The binder covers a patch of β-strands and adjoining loops on fucose-binding lectin II (PA-IIL) from Paraburkholderia, where exposed aliphatic and aromatic side chains lie among polar and charged ones. It is a helical minibinder of 93 residues. Its fourth and fifth helices make most of the contacts, and the second and third supply the rest. All structures and binding effects described here are computed and have yet to be checked by experiment.

The target sequence, which may be a single domain of the protein, is: MTAGFQAFTDSGLVQIDGATSNYVLRQTLAVTAAAGTFPMMKSNGSTQYTAQGNVCSFSVSAVSPLIVLYSPNAYATILKVTNPSGNTWNVLLWASAAAQIAVYIFDRSAAAAPSGAGYGLQVFDESGTLIADARQRMARVIDVQAGNVRGAGPGFGQLPHVDTVSYSWNYPTVSKIGVGAIGTSLIGMSSGSTGNYNISALQTAGNAVNFLYQYYSFGGASHPSNDVCFGSQWDWRFMAVDLSNI

The starting binder sequence is: GSEERVEKLFNLIKDNELDEKSVIKVVGVIAAESLEIHEKLAERIAEESENEEFIEKLKILTYFFKKDPKFAADFAADVKKEDPELYNAVISA

Predicted starting complex, target first:
């Protein structure tokens, strides 16, 4: 795995360099994933269809959020982040089980330092804009991981994607790790009476990140039974973010 | 035999110029009866296709039918309800 920073597209984009403001913690919240529905996009069309699973929709106010999950009791992932207007961001979260998930919202640093602080170190860009303040809780990215779920072989009976795969990463220099900038692998199909999908998700427990890509099924009509709907998204990614002092 | 059945179903598809949706129904109905015949038929169809996206759909379909035989049974029941002529043609082949 290559260590480093890359721009991630769509709602999960994070760029950290000396020319831009750092991300600072602005909000913490707990959300509950529970039985519900989520859209599954056809692989190359505009038509969506509805799948079932444990989900949560929530909104945050931010200029440019980095959304970090800590989910010790379920594998959780982000399905969608949208910016319908201004500083409003809508988030759709999926989880492997009904669970409460901690959410940490980092945003671009403000110009103002926290009030009442004693001594501190401040970093400014060439324009004099504040980009870092030692008194703020900044996002500390420990690692970046990415991959895909494509299968090993070309034949039928071999997957176009892996069946079940798990990975684990341990970050012994921190006591608590979160995952952000999440990209989700999601392969599924549905008929009128039932549906299936495999989805990647992440459990974070102490200083470990556990990745699981596995199968789920759901019953009930999600679209007209005279059609079959497919969705596929092959790539997964995450940033491991230090939550030790949070 | 199973090879004879595969060729009959392939000819059903070819001779009637079935569209992608109908081909998916054919391979799905047979999956509820025999995953072996399903896989051979799907591979036979893929050998004749130049449509990479359709081939990918067939592979995804094959995966889910193998993973969940109940899904294959429910799929076949849906086809029987919504397209009984095609269903009966597959069963009769």
């Amino acid at each position: 795995m290559t260590a480093g920073f890359q721009a991630f597209t769509d709602s999960g984009l994070v760029q950290i360099d000396g020319a831009t403001s750092n991300y600072v913690l602005r909000q913490t919240l707990a959300v509950t994933a529970a039985a519900g529905t989520f859209p599954m996009m056809k692989s190359n069309g505009s038509t969506q269809y509805t799948a079932q699973g444990n989900v949560c929709s929530f909104s945050v106010s931010a200029v440019s959020p980095l959304i970090v999950l800590y989910s010790p009791n379920a594998y959780a992932t982000i399905l969608k982040v949208t910016n319908p207007s201004g500083n409003t961001w809508n988030v759709l979260l999926w989880a492997s089980a009904a669970a409460q998930i901690a959410v940490y919202i980092f945003d671009r640093s403000a110009a103002a330092a926290p009030s009442g602080a004693g001594y501190g170190l401040q970093v400014f860009d060439e324009s004099g804009t504040l980009i870092a303040d030692a008194r703020q809780r900044m996002a500390r990215v420990i690692d970046v991981q990415a991959g895909n779920v494509r299968g090993a072989g070309p034949g039928f009976g071999q997957l176009p994607h892996v069946d079940t795969v798990s990975y684990s990463w341990n970050y012994p220099t921190v006591s608590k790790i979160g995952v952000g900038a999440i990209g989700t692998s999601l392969i599924g199909m549905s008929s009128g009476s039932t549906g299936n999908y495999n989805i990647s998700a992440l459990q974070t427990a102490g200083n470990a990140v556990n990745f699981l890509y596995q199968y789920y099924s759901f019953g009930g009509a999600s679209h007209p039974s005279n059609d079959v709907c497919f969705g596929s998204q092959w790539d997964w990614r995450f940033m491991a973010v230090d939550l030790s002092n949070i | 035999g199973s090879e004879e059945r595969v060729e009959k179903l392939f000819n059903l598809i070819k001779d009637n110029e079935l569209d992608e949706k109908s081909v998916i129904k054919v391979v799905g109905v047979i999956a509820a009866e025999s995953l072996e015949i399903h896989e051979k038929l799907a591979e036979r169809i893929a050998e004749e296709s130049e449509n990479e996206e359709f081939i990918e759909k067939l592979k995804i379909l094959t995966y889910f039918f193998k993973k969940d035989p109940k899904f294959a049974a429910d799929f076949a029941a849906d086809v029987k309800k919504e397209d009984p002529e095609l269903y009966n043609a597959v069963i009769s082949a």

Each candidate is built on the running best and compared with it, beginning with the starting binder. The first carries D74L, at a fifth-helix aspartate that rests against target Thr194. The replacement is predicted to be tolerated, without gain, and is not kept. Leucine touches the same threonine, suggesting that this contact does not need a charge.

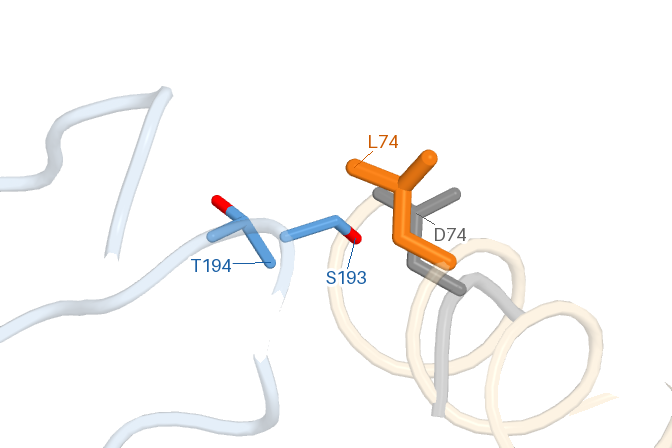
D74L beside target Ser193 and Thr194, with the old side chain gray, the new one orange and target residues blue. In every panel, a dashed line is a polar contact in that particular model; the text counts only contacts that most of the models share.

K67L replaces a fourth-helix lysine that forms a salt bridge with target Asp163 and lies against target Tyr215. The predicted effect is strongly negative. No reliable binding geometry emerges, so new contacts cannot be assigned, but the loss of the charge pair is a plausible cause.

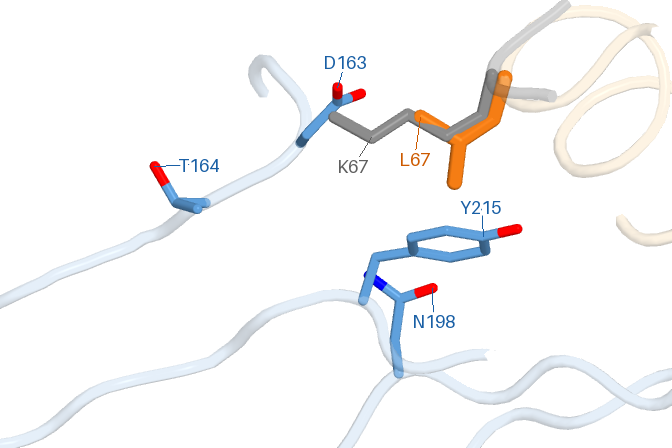
K67L with target Asp163, Thr164, Asn198 and Tyr215.

F64L alters a fourth-helix phenylalanine whose ring lies across the target strands, on Ile187, Gly188, Met189, Asn196, Tyr197 and Tyr215. This candidate underperforms in silico by a wide margin. Leucine reaches only Met189 and Asn196, and losses elsewhere include the salt bridge from binder Glu56 to target Arg150. The smaller side chain probably cannot cover the shallow surface over the glycine as a flat ring does.

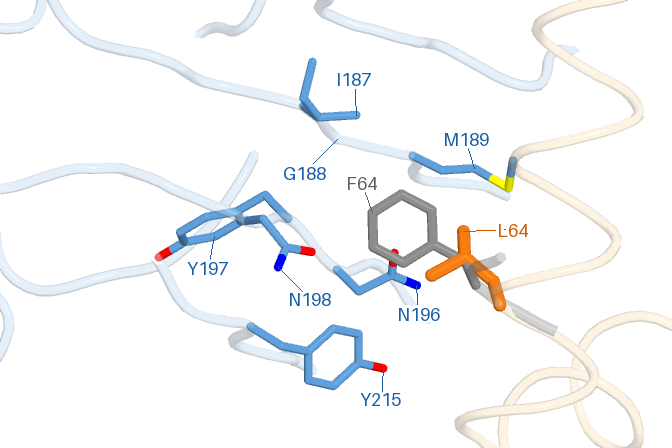
F64L among target Ile187, Gly188, Met189, Asn196, Tyr197 and Tyr215.

E56P+F64N changes the same phenylalanine together with binder Glu56, a fourth-helix residue that pairs with target Arg150 and touches target Trp234. The combination is predicted to be severely damaging, and the binder cannot be placed with confidence. Proline removes the charge and may disturb the helix, while asparagine gives up a broad nonpolar surface; their shares of the loss cannot be separated.

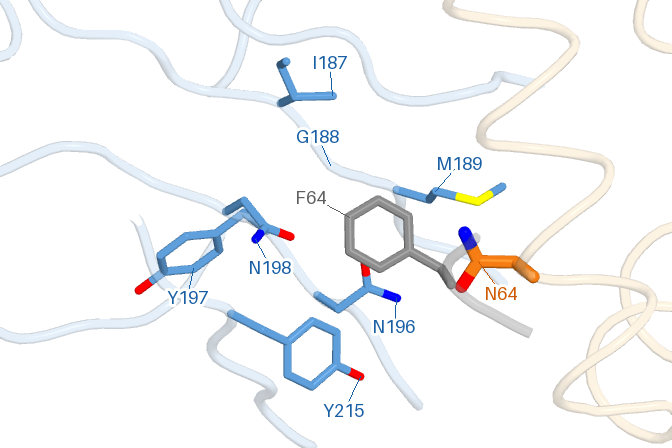
F64N, from E56P+F64N, with target Ile187, Gly188, Met189, Asn196 and Tyr215.

A46L enlarges a third-helix alanine that meets Phe156 in a target loop. It comes out level in the prediction and is not adopted. Leucine still meets Phe156, while small contacts elsewhere are both gained and lost, so the extra bulk appears to fit without net benefit.

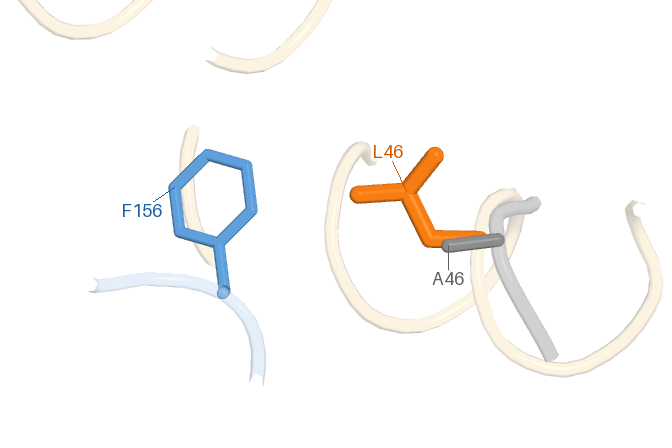
A46L next to target Phe156.

D74H puts histidine in place of the binder aspartate beside target Thr194. The predicted effect is neutral, and the starting binder remains the running best. Histidine keeps the threonine contact, as leucine does, which points to a permissive position.

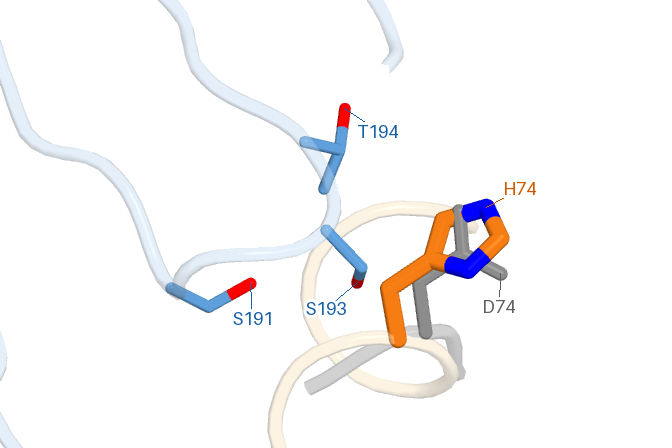
D74H with target Ser191, Ser193 and Thr194.

F64I exchanges the ring over target Gly188 and its neighbors for a β-branched side chain. The candidate comes out behind in the prediction. Isoleucine touches only target Met189 and Asn196, and binder Ile60 loses its contact with target Ile187. The penalty is milder than with leucine, but hydrophobicity alone again seems insufficient.

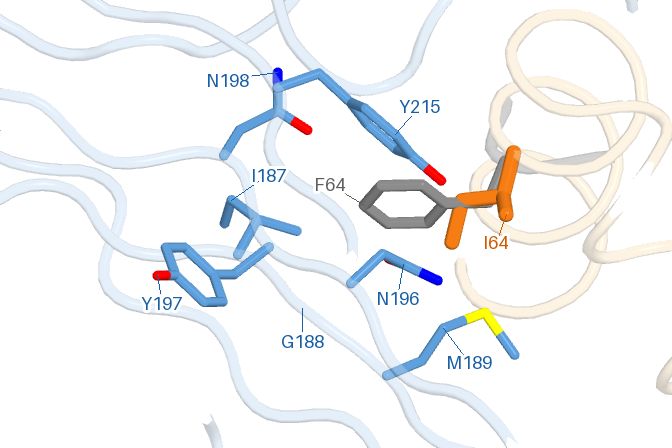
F64I among target Ile187, Gly188, Met189, Asn196, Tyr197 and Tyr215.

K59M+F75L replaces a fourth-helix lysine lying against target Phe156 and Pro160, and a fifth-helix phenylalanine touching target Val228. The pair outperforms the starting binder in silico and becomes the running best. Both new residues keep the old partners. Among other shifts, binder Ile60 gains target Met189 and binder Lys21 gains target Asp227, while binder Asp68 loses its hydrogen bond to target Tyr215. Methionine may suit its nonpolar neighbors better than a charged lysine does, but neither replacement can be credited alone.

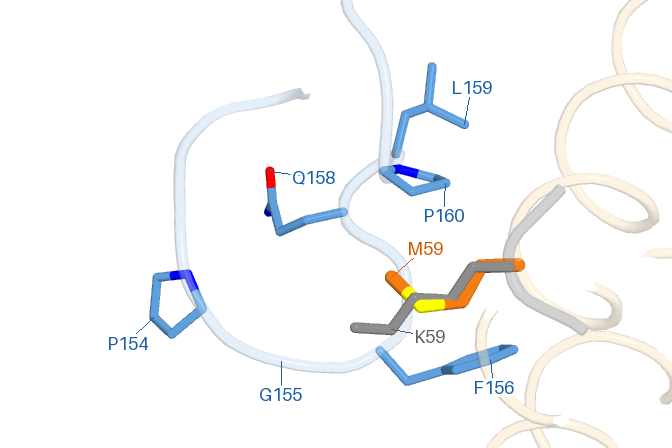
K59M, from K59M+F75L, beside the target loop containing Gly155, Phe156 and Pro160.

L58F acts on a fourth-helix leucine that now only grazes target Phe156. The predicted effect is negative, and leucine stays. Phenylalanine makes no persistent contact with the target. The interface contacts explain little here, though the larger ring might disturb the binder's own packing.

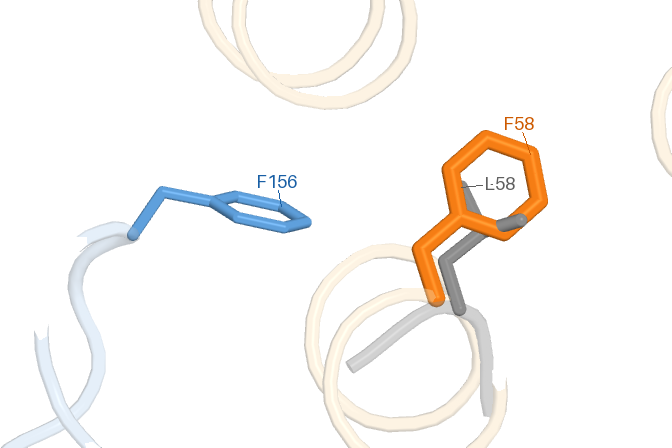
L58F near target Phe156.

E43K reverses the charge of a third-helix glutamate that also lies against target Phe156. This is predicted to be tolerated, leaving the running best unchanged. Lysine preserves the contact, probably because either residue can offer the ring the aliphatic part of its side chain.

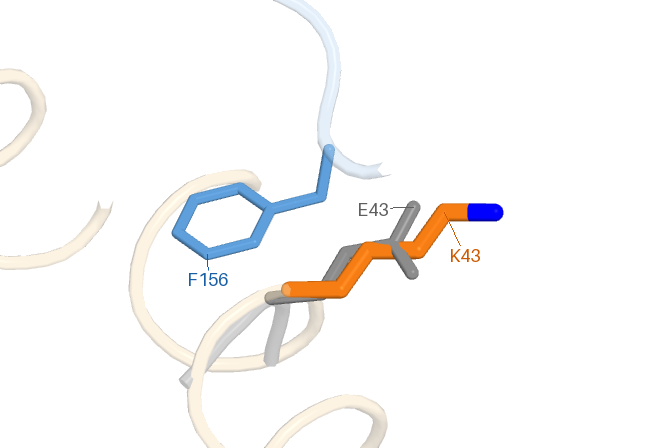
E43K next to target Phe156.

D68N neutralizes an aspartate in the loop between the binder's fourth and fifth helices, where it has only marginal contact with target Thr194, Asn196, Tyr215 and Ser217. The replacement is predicted to be advantageous and joins K59M+F75L in the running best. Asparagine forms hydrogen bonds with target Asn196 and Tyr215, although binder Lys21 loses contact with target Asp227. An amide can donate as well as accept hydrogen bonds, which likely suits these uncharged polar partners.

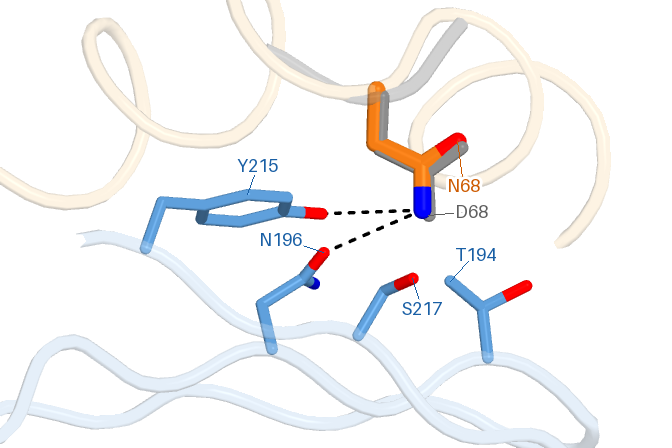
D68N with target Thr194, Asn196, Tyr215 and Ser217.

F64H substitutes an imidazole for the phenyl ring spanning the target strands around Gly188, Met189 and Asn196. It comes out far behind in the prediction. Histidine retains target Gly188, Asn196 and Tyr215 but gives up Ile187, Met189 and Tyr197. A smaller, more polar ring appears to be a poor match for the hydrophobic part of this site.

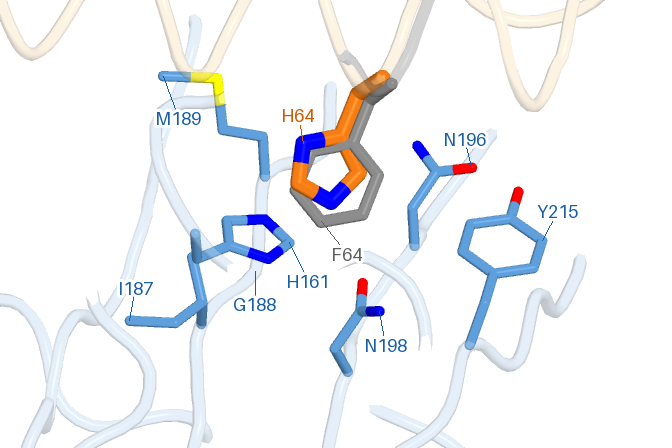
F64H among target His161, Ile187, Gly188, Met189, Asn196 and Tyr215.

E43Y+F64Y introduces tyrosine at both the glutamate touching target Phe156 and the phenylalanine covering the strands. The candidate performs on a par with the running best in silico and is not carried forward. Binder Tyr43 stays against Phe156. Binder Tyr64 keeps most of the original packing and forms hydrogen bonds to the backbone of target Ile187 and to both the backbone and side chain of target Asn198. A six-membered aromatic ring thus seems to be what the site favors, although the two replacements could be offsetting each other.

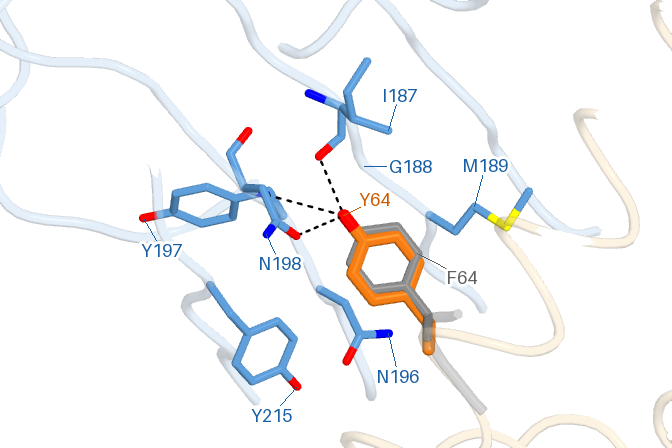
F64Y, from E43Y+F64Y, with target Ile187, Gly188, Met189, Asn196, Asn198 and Tyr215.

D74T replaces the fifth-helix aspartate, which in the running best forms hydrogen bonds with target Ser193 and Thr194. The prediction is essentially unchanged, and aspartate is retained. Threonine bonds only to Thr194, so the link to the serine probably contributes little.

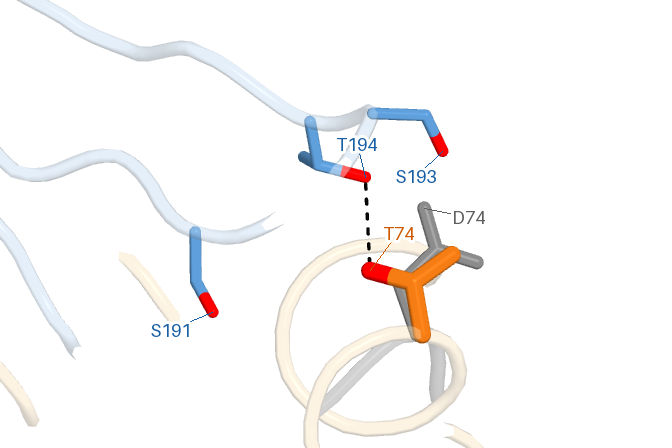
D74T with target Ser191, Ser193 and Thr194.

K57Q removes the charge from a fourth-helix lysine resting on target Met189 and Phe230. This candidate comes out ahead in the prediction and becomes the running best. Glutamine stays against Phe230 and trades the methionine contact for a hydrogen bond to target Ser43, while binder Met59 gains contact with target Gly155. The benefit may come from the new bond, from having a neutral side chain beside nonpolar residues, or from both.

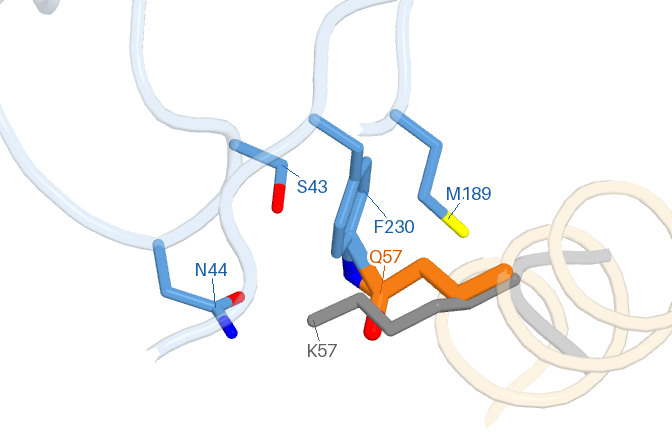
K57Q with target Ser43, Asn44, Met189 and Phe230.

F71M changes a fifth-helix phenylalanine in contact with target Met189 and Thr194. It underperforms in silico and is dropped. Methionine keeps target Met189 but shifts from Thr194 to Ser190 and Ser191. Binder Ile60 also loses target Met189, and binder Glu82 loses its hydrogen bond to target Ser225. The rigid ring may seat this part of the binder better than a flexible chain can.

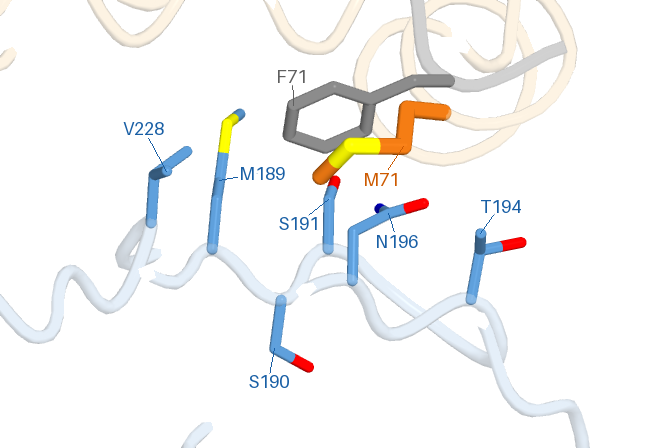
F71M among target Met189, Ser190, Ser191, Thr194, Asn196 and Val228.

A42V adds bulk to a third-helix alanine adjoining target Phe156. The predicted effect is negligible, and the replacement is not kept. Valine has no stable contact with the target, suggesting that the alanine's contact is dispensable.

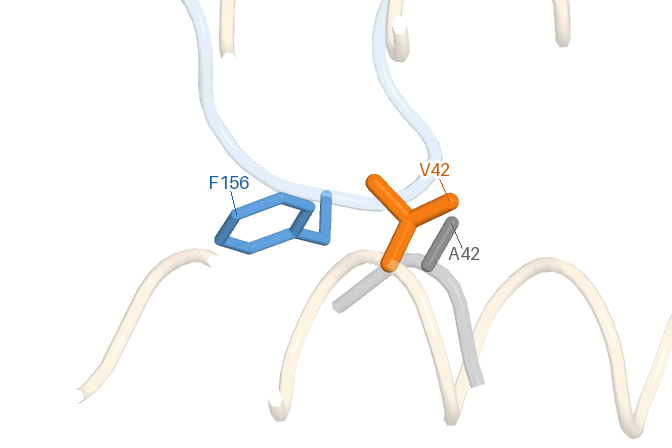
A42V near target Phe156.

F64L is applied to the current running best, in which the phenylalanine touches target Asn198 as well as its original partners. The replacement is predicted to be highly damaging. Leucine reaches target Gly188, Met189, Asn196 and Tyr215 but misses Ile187, Tyr197 and Asn198. The gains made elsewhere apparently do not relieve the dependence on a large aromatic ring.

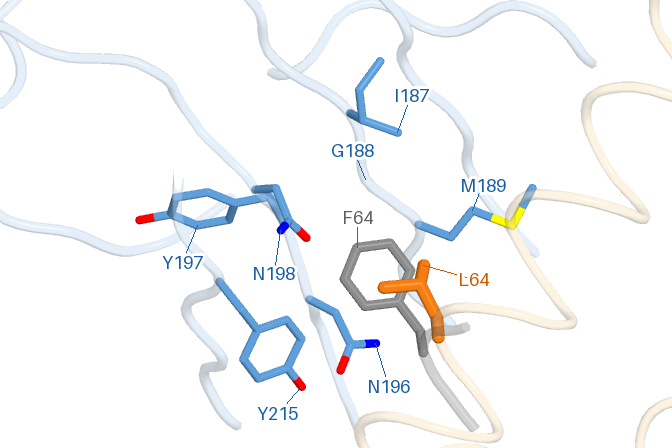
F64L among target Ile187, Gly188, Met189, Asn196, Tyr197, Asn198 and Tyr215.

The best design overall is K57Q+K59M+D68N+F75L, which far outperforms the starting binder in silico and has a confidently predicted interface. Its sequence is: GSEERVEKLFNLIKDNELDEKSVIKVVGVIAAESLEIHEKLAERIAEESENEEFIEQLMILTYFFKKNPKFAADLAADVKKEDPELYNAVISA

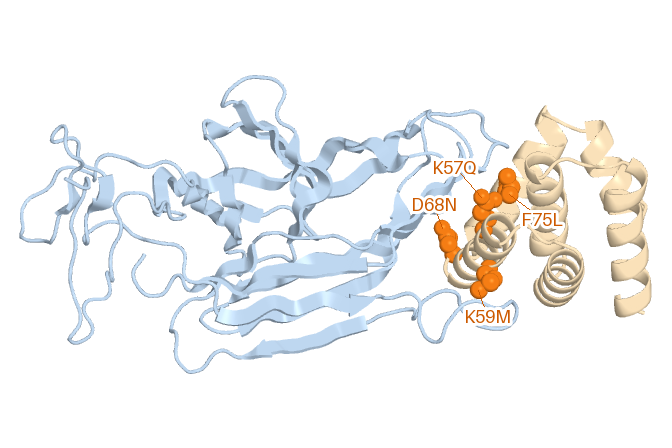
The final complex, with the target pale blue, the binder pale orange and the side chains that differ from the start shown as orange spheres.

Against this target, the predictions favor a helix that lays a large aromatic ring across the strand surface around target Ile187, Gly188, Met189 and Asn196. Phenylalanine at binder position 64 fills this role, and tyrosine appears acceptable, though it is tested only in combination. Phenylalanine is also preferred to methionine at binder position 71, and lysine is strongly preferred to leucine at position 67, opposite target Asp163. Binder Ile60, Leu61 and Tyr63, and the salt bridge from binder Glu56 to target Arg150, remain part of the modelled interface, but none is tested alone.

Around this center, the predictions favor neutral amides at binder positions 57 and 68, the former reaching target Ser43 and the latter target Asn196 and Tyr215. Methionine at binder position 59 and leucine at 75 are favored as a pair. Binder positions 42, 43, 46 and 74 accept the replacements tried without predicted benefit. The changes to avoid, on the computed evidence, are aliphatic or smaller polar residues at position 64, loss of the lysine at 67 or the ring at 71, and phenylalanine at 58.